The target is a Colicin D immunity protein domain-containing protein from Rhodococcus: MSAIGRAAEQALIFIPTIEAFVDGRNNADVFEKAYLRLVKRTPGILEREVSEIVNGLFGDVDAYVAEDRLRGDDDLDAGQLLTCATAALVKLRQLSRDG

The starting binder is a nanobody, numbered sequentially along its chain: AVQLQASGGGFVQPGGSLRLSCAASGFTFSNYAMGWFRQAPGKEREFVSAIMKKDGFTYYADSVKGRFTISRDNSKNTVYLQMNSLRAEDTATYYCARLYLGLSRNPLGPSTATVWGQGTQVTVSS

Structure prediction before any mutation:
Amino acid sequence: MSAIGRAAEQALIFIPTIEAFVDGRNNADVFEKAYLRLVKRTPGILEREVSEIVNGLFGDVDAYVAEDRLRGDDDLDAGQLLTCATAALVKLRQLSRDG
Amino acid sequence: AVQLQASGGGFVQPGGSLRLSCAASGFTFSNYAMGWFRQAPGKEREFVSAIMKKDGFTYYADSVKGRFTISRDNSKNTVYLQMNSLRAEDTATYYCARLYLGLSRNPLGPSTATVWGQGTQVTVSS
Repeated sequence: MSAIGRAAEQALIFIPTIEAFVDGRNNADVFEKAYLRLVKRTPGILEREVSEIVNGLFGDVDAYVAEDRLRGDDDLDAGQLLTCATAALVKLRQLSRDG
Repeated sequence: AVQLQASGGGFVQPGGSLRLSCAASGFTFSNYAMGWFRQAPGKEREFVSAIMKKDGFTYYADSVKGRFTISRDNSKNTVYLQMNSLRAEDTATYYCARLYLGLSRNPLGPSTATVWGQGTQVTVSS
């Protein structure tokens, strides 16, 4: 299987969890837990294109702080996390089609 | 004042091990992702490893996967890098850093560092 084909298959692993948040079926707190669990249980050998997107969004989830009074200047609120997740979803969908 | 103090570098033969430590002060350590970078003479500073604040998830550069282990102890405000099976190409000044990873920043790049520690030298030679 080509690297492009492997990336397309790998992208499909992450799309359902991110879609659920972007589509409003899960809120940011549910998404946070689901995404952290998904990344931790997914084998660590991802094609570069997928890895960059997945790791970037994982960093966004790590920076997300639900409670306003606990959120620092560098932290994300739910709206910012949604923006990041939406951008990641677009990129992953494109990778899944290129395969 | 925000400070990161790296230590534990030294001289070691190929195949040997070292453990680096980075003591943090002046900020709430548990609220930040932390990382290690390195710079060999004449080269750009490059990513080595990062550890997230949530769930302790870790990242490694491909060149160190399976040989280096990052960990953190929030009770001691300290991040560690256990380096095993050291090779000559691991020779570098190692820097710890406090990271900002939001807005889909690449955790593997030095632009994510908001605070740098002073470096500690690691030399791997026969």

All structures and effects here come from computing and comparing predicted complexes, not from measurement.

Does predicted binding get worse or better when the nanobody takes Asp55→Leu, Leu103→Phe and Arg105→Gly? Much worse, most likely. At the start, Asp55 in CDR2 rests against target Lys40. In CDR3, Leu103 touches target Leu76 and hydrogen-bonds through its backbone to target Asp60, while Arg105 only grazes the surface. The variant cannot be placed reliably, so no single swap takes the blame. The starting sequence remains the working design.

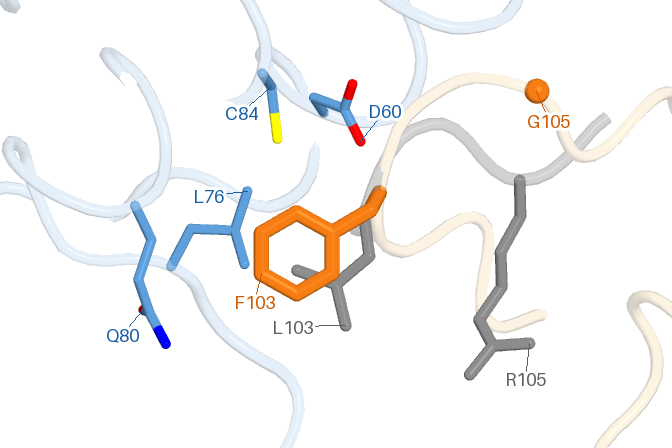
Leu103→Phe and Arg105→Gly, with old side chains in gray, new ones in orange, and target Asp60, Leu76, Gln80 and Cys84 in blue. Here and below, any dashes link polar atoms that lie close in one sampled model; the discussion ignores those that don't recur across predictions.

What is the verdict on Leu103→Gly alone: tighter, looser or the same? Looser, by prediction, with no dependable docked structure. Glycine removes the side chain that meets target Leu76 and makes the loop more flexible, and either could account for the loss.

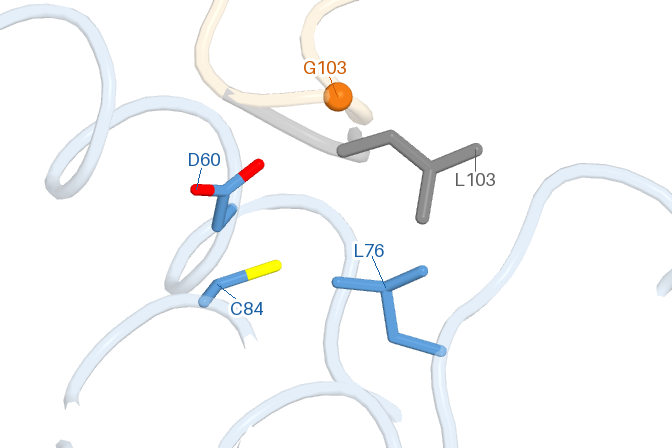
Leu103→Gly beside target Asp60, Leu76 and Cys84.

Are Lys53→Tyr, Asp55→Tyr and Leu101→Thr tolerated without loss of affinity? No, predicted affinity falls sharply. Lys53 in CDR2 forms a salt bridge with target Asp75, which an uncharged tyrosine cannot replace. Asp55 and Leu101 lie against target Lys40 and Gly59, respectively. The missing charge is a plausible cause, but three things change at once and the new contacts are uncertain.

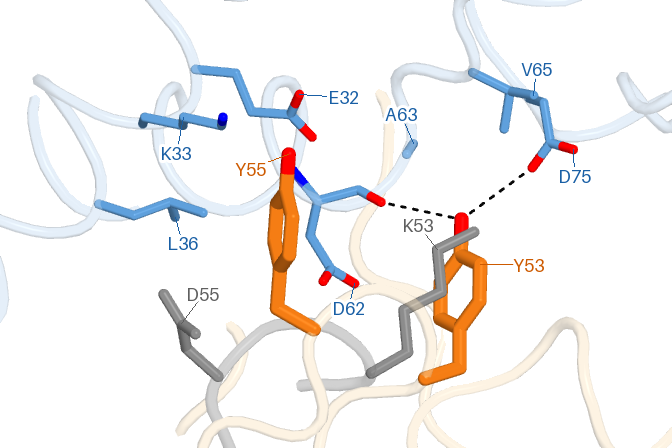
Lys53→Tyr and Asp55→Tyr, with target residues including Glu32, Leu36, Asp62 and Asp75.

Is binding expected to get worse or better with Phe57→Asp? Worse, most likely. This CDR2 ring sits against target Val39, Lys40 and Phe58, a largely greasy patch. The variant has no trustworthy placement, but a short, charged aspartate probably covers that patch poorly, even with a lysine nearby.

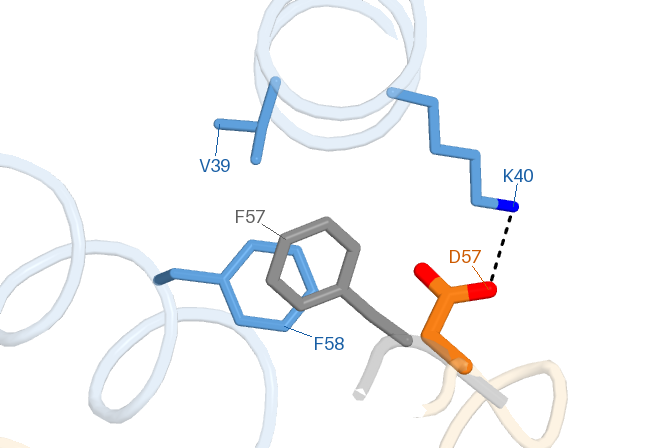
Phe57→Asp next to target Val39, Lys40 and Phe58.

Does Leu103→Phe alone make binding tighter, looser or the same? About the same, as modelled. Phenylalanine keeps the backbone hydrogen bond to target Asp60 and the contact with Leu76, and also reaches target Gln80, to no evident benefit. The first design's loss therefore seems to need one or both of its other swaps. The working design keeps leucine.

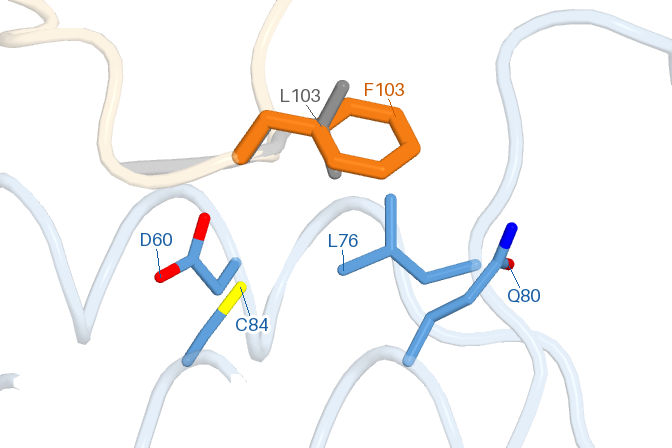
Leu103→Phe among target Asp60, Leu76, Gln80 and Cys84.

Can the binder take Tyr59→Gln, Arg105→Gln and Pro107→Tyr without losing affinity? No, it is predicted to lose affinity. Tyr59 in CDR2 leans on target Asn55 and Phe58, Pro107 in CDR3 meets the same asparagine, and Arg105 is marginal. Losing an aromatic ring or a rigid proline could weaken this area, though the variant's position is too uncertain to tell.

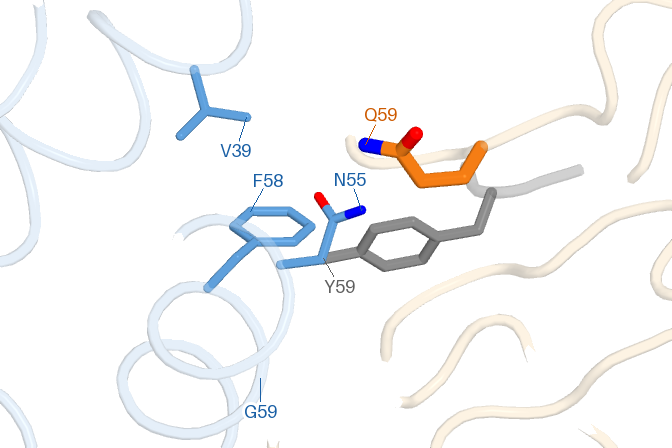
Tyr59→Gln near target Val39, Asn55, Phe58 and Gly59.

Does Gly102→Glu make predicted binding worse or better? Far worse, most likely. Gly102 in CDR3 skims target Gly59, Asp60, Ala63 and Leu76. No convincing complex emerges with glutamate, which probably crowds this spot while bringing a negative charge close to target Asp60.

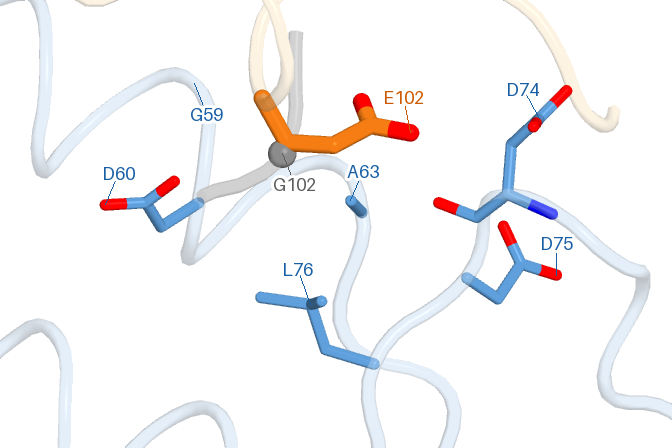
Gly102→Glu, with target residues including Gly59, Asp60, Ala63 and Leu76.

How do Tyr32→Phe, Gly102→Arg and Pro107→Gln come out: tighter, looser or the same? Much looser, the prediction says, and the new contacts are unresolved. Beforehand, Tyr32 in CDR1 just brushes target Asp74, and Pro107 touches target Asn55. Arginine's charge ought to suit the acidic surroundings of binder position 102, so the loss hints at a lack of room there, although the other swaps may contribute.

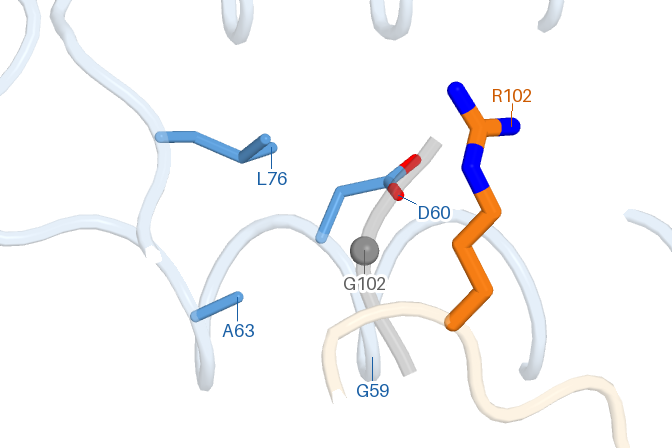
Gly102→Arg laid onto the working design's pose, beside target Gly59, Asp60, Ala63 and Leu76.

Does affinity survive Tyr32→Trp, Phe57→His and Leu101→Val intact? No, computed affinity drops. Histidine offers a more polar ring to the patch around target Phe58, valine has less reach toward target Gly59, and tryptophan adds bulk near target Asp74. Without a reliable structure, all three remain suspects. The working design is still the starting sequence.

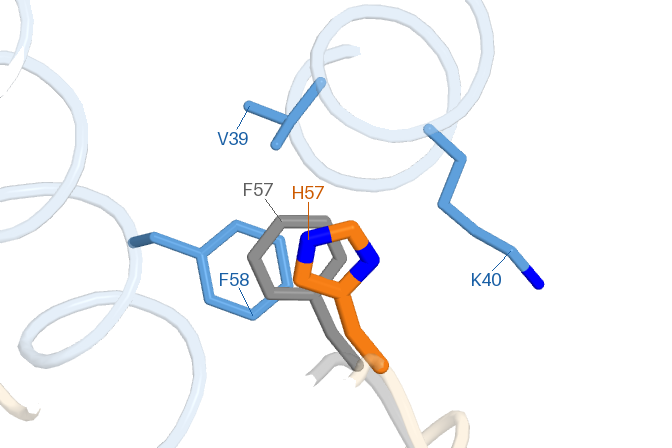
Phe57→His beside target Val39, Lys40 and Phe58.

Is modelled binding worse or better with Leu103→Gly, Ser104→Gly and Thr114→Ser? Far better, most likely, and all three CDR3 swaps enter the working design. The contact with target Leu76 and the serine side chain's hydrogen bond to target Asp60 disappear, yet both glycines hold Asp60 through their backbones. Binder Tyr32 now rests against target Asp74 and hydrogen-bonds to it, while position 114 has no lasting contact before or after.

Leu103→Gly was unfavorable alone, so context matters. Perhaps neighboring glycines let the loop settle into a better shape, but no one swap can claim the gain.

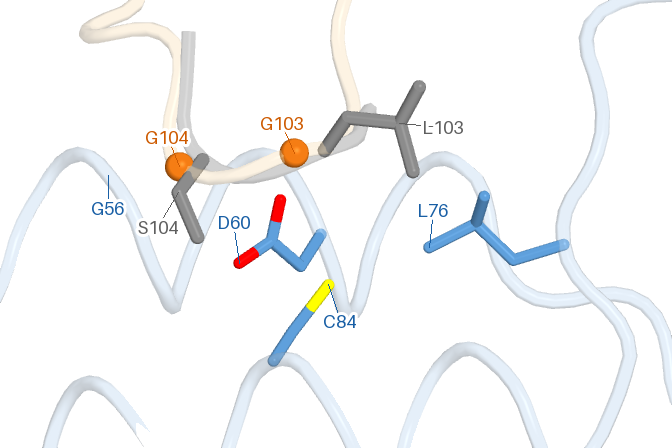
Ser104→Gly and Leu103→Gly near target Gly56, Asp60, Leu76 and Cys84.

Tighter, looser or the same with Thr112→Ser? Tighter, by prediction, so the working design adopts it. Neither residue at this CDR3 position makes steady contact with the target, so contacts do not explain the gain. Dropping a methyl group may affect how the loop folds.

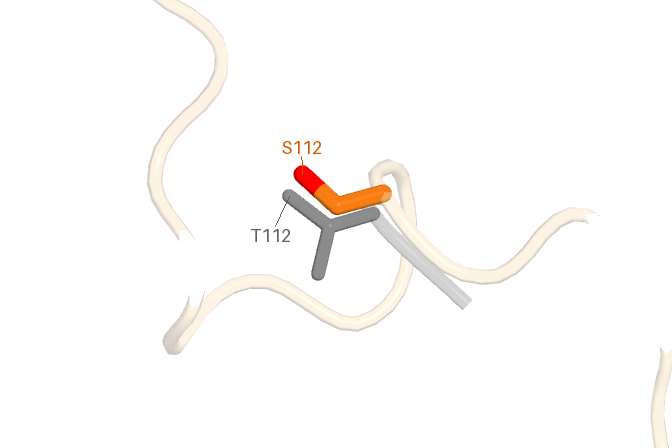
Thr112→Ser, with no target residue close enough to be drawn.

Is Tyr32→Arg tolerated without loss of affinity? No, the predicted loss is large. Arginine trades tyrosine's hydrogen bond and snug contact with target Asp74 for a salt bridge, and binder Lys53 gains a hydrogen bond to the backbone of target Asp62. Those additions sound attractive, but the tyrosine's fit appears to be worth more, and it stays.

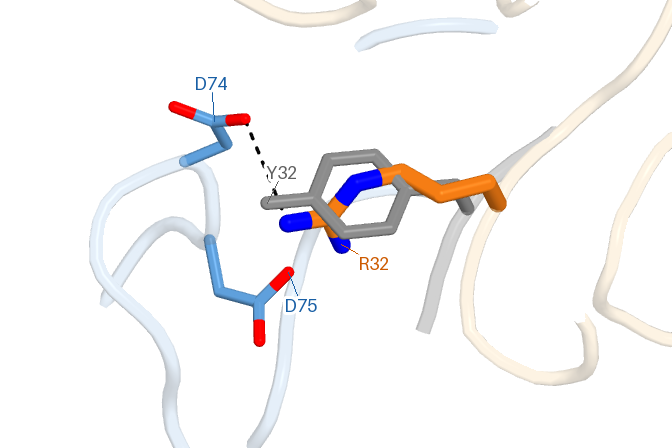
Tyr32→Arg next to target Asp74 and Asp75.

Should we expect worse or better binding from Pro110→Val? Better, most likely, and valine joins the working design. Neither proline nor valine holds a contact with the target here, so the effect looks indirect. Releasing proline's backbone constraint may help CDR3 arrange the residues that do touch.

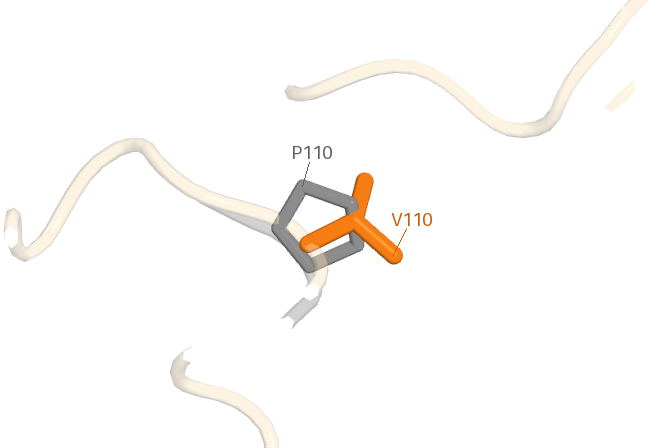
Pro110→Val, with no target residue near enough to show.

What is the call on Asp55→Glu, Gly102→Val and Gly104→Ala: tighter, looser or the same? Much looser, as computed, with no credible placement. In the working design, Asp55 forms a salt bridge with target Lys40, Gly102 lies close to the surface, and Gly104 bonds through its backbone to target Asp60. Every swap adds bulk. Crowding at position 102 would fit the glutamate and arginine results, though this design does not isolate it.

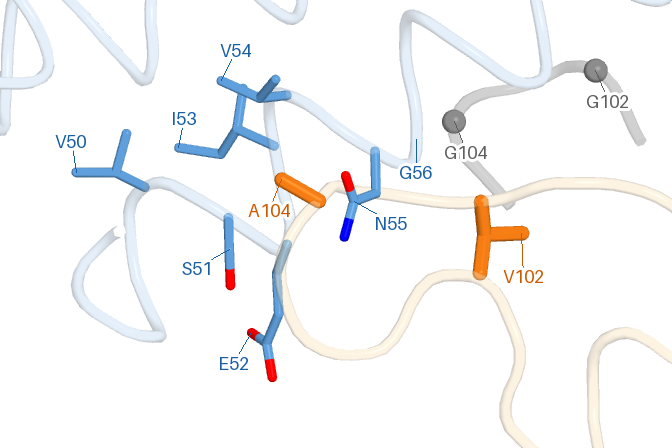
Gly102→Val and Gly104→Ala laid onto the working design's pose, with target residues Val50 through Gly56.

Can Tyr32→Phe, Lys53→Arg and Tyr59→His be made at no cost in affinity? No, modelled affinity declines. Phe32, lacking the hydroxyl, loses its hold on target Asp74, and His59 keeps target Phe58 but lets go of Asn55. Arg53 retains the salt bridge to target Asp75 and adds one to Asp62, plus hydrogen bonds to the target backbone at Asp62 and Ala63. The lost tyrosine contacts may outweigh these additions.

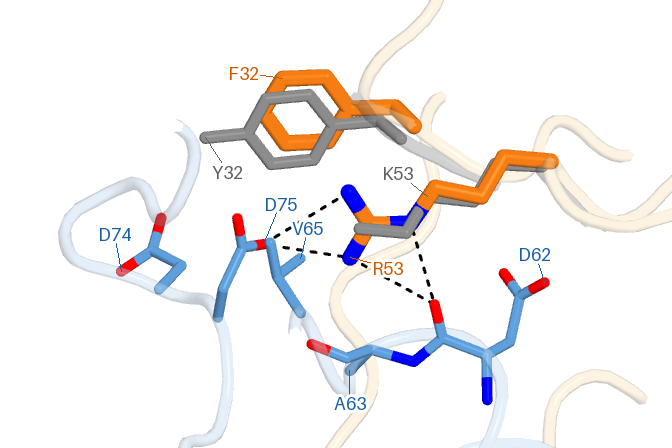
Lys53→Arg and Tyr32→Phe, with target Asp62, Ala63, Val65, Asp74 and Asp75.

Does predicted binding get worse or better with Gly104→Asn, Pro107→Gln and Leu108→Tyr? Much worse, most likely. Asn104 preserves the backbone bond to target Asp60, but Gln107 loses proline's contact with target Asn55, which Tyr108 only grazes, as leucine did. Binder Tyr32 also loses its grip on target Asp74, suggesting that these CDR3 changes shift the wider interface. The working design stays as it is.

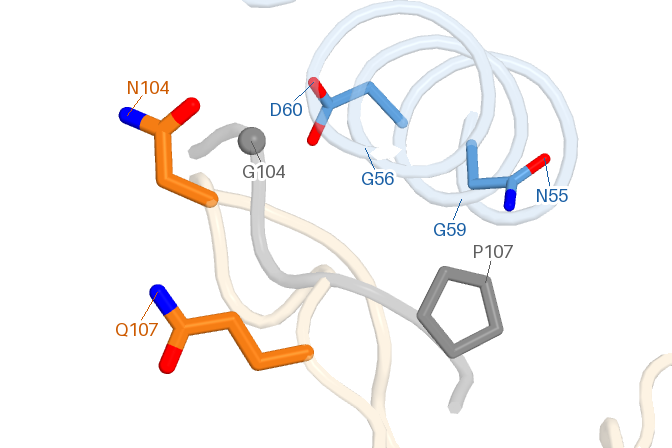
Gly104→Asn and Pro107→Gln near target Asn55, Gly56, Gly59 and Asp60.

The best design overall carries Leu103→Gly, Ser104→Gly, Pro110→Val, Thr112→Ser and Thr114→Ser. It has a confidently modelled interface and is predicted to bind far better than the start. Its sequence is: AVQLQASGGGFVQPGGSLRLSCAASGFTFSNYAMGWFRQAPGKEREFVSAIMKKDGFTYYADSVKGRFTISRDNSKNTVYLQMNSLRAEDTATYYCARLYLGGGRNPLGVSSASVWGQGTQVTVSS

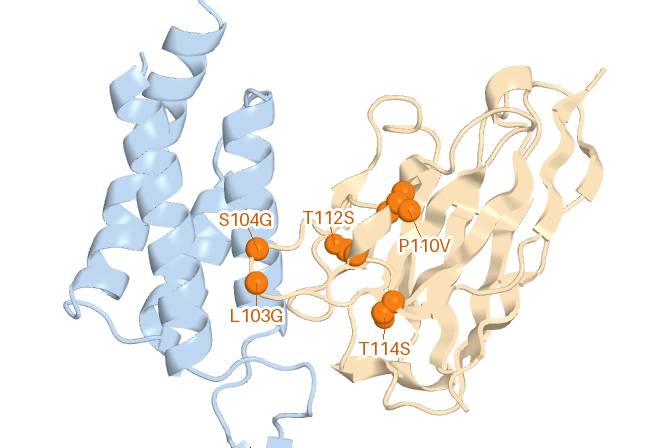
The whole final complex, with the target in pale blue, the binder in pale orange and the side chains that differ from the start as orange spheres.

Against this target, the predictions favor a CDR2 that combines charge pairing with hydrophobic cover. Binder Lys53, Lys54 and Asp55 pair with target Asp75, Glu32 and Lys40, respectively, and both lysines hold target Asp62 through their backbones. Binder Met52, Phe57 and Tyr59 gather around target Phe58. In CDR1, tyrosine is preferred at position 32, where it offers target Asp74 both a ring and a hydroxyl.

In CDR3, the predictions favor glycines at 102 to 104, with the latter two introduced together and presenting their backbones to target Asp60. Around them, binder Tyr100, Leu101 and Pro107 meet target Asp74, Gly59 and Asn55, while Val110 and Ser112 seem to help indirectly. The predictions argue against a side chain at 102, aspartate at 57 and arginine at 32, and, less directly, against replacing Tyr59 or Pro107. They also reward preserving a good fit over adding a salt bridge at its expense.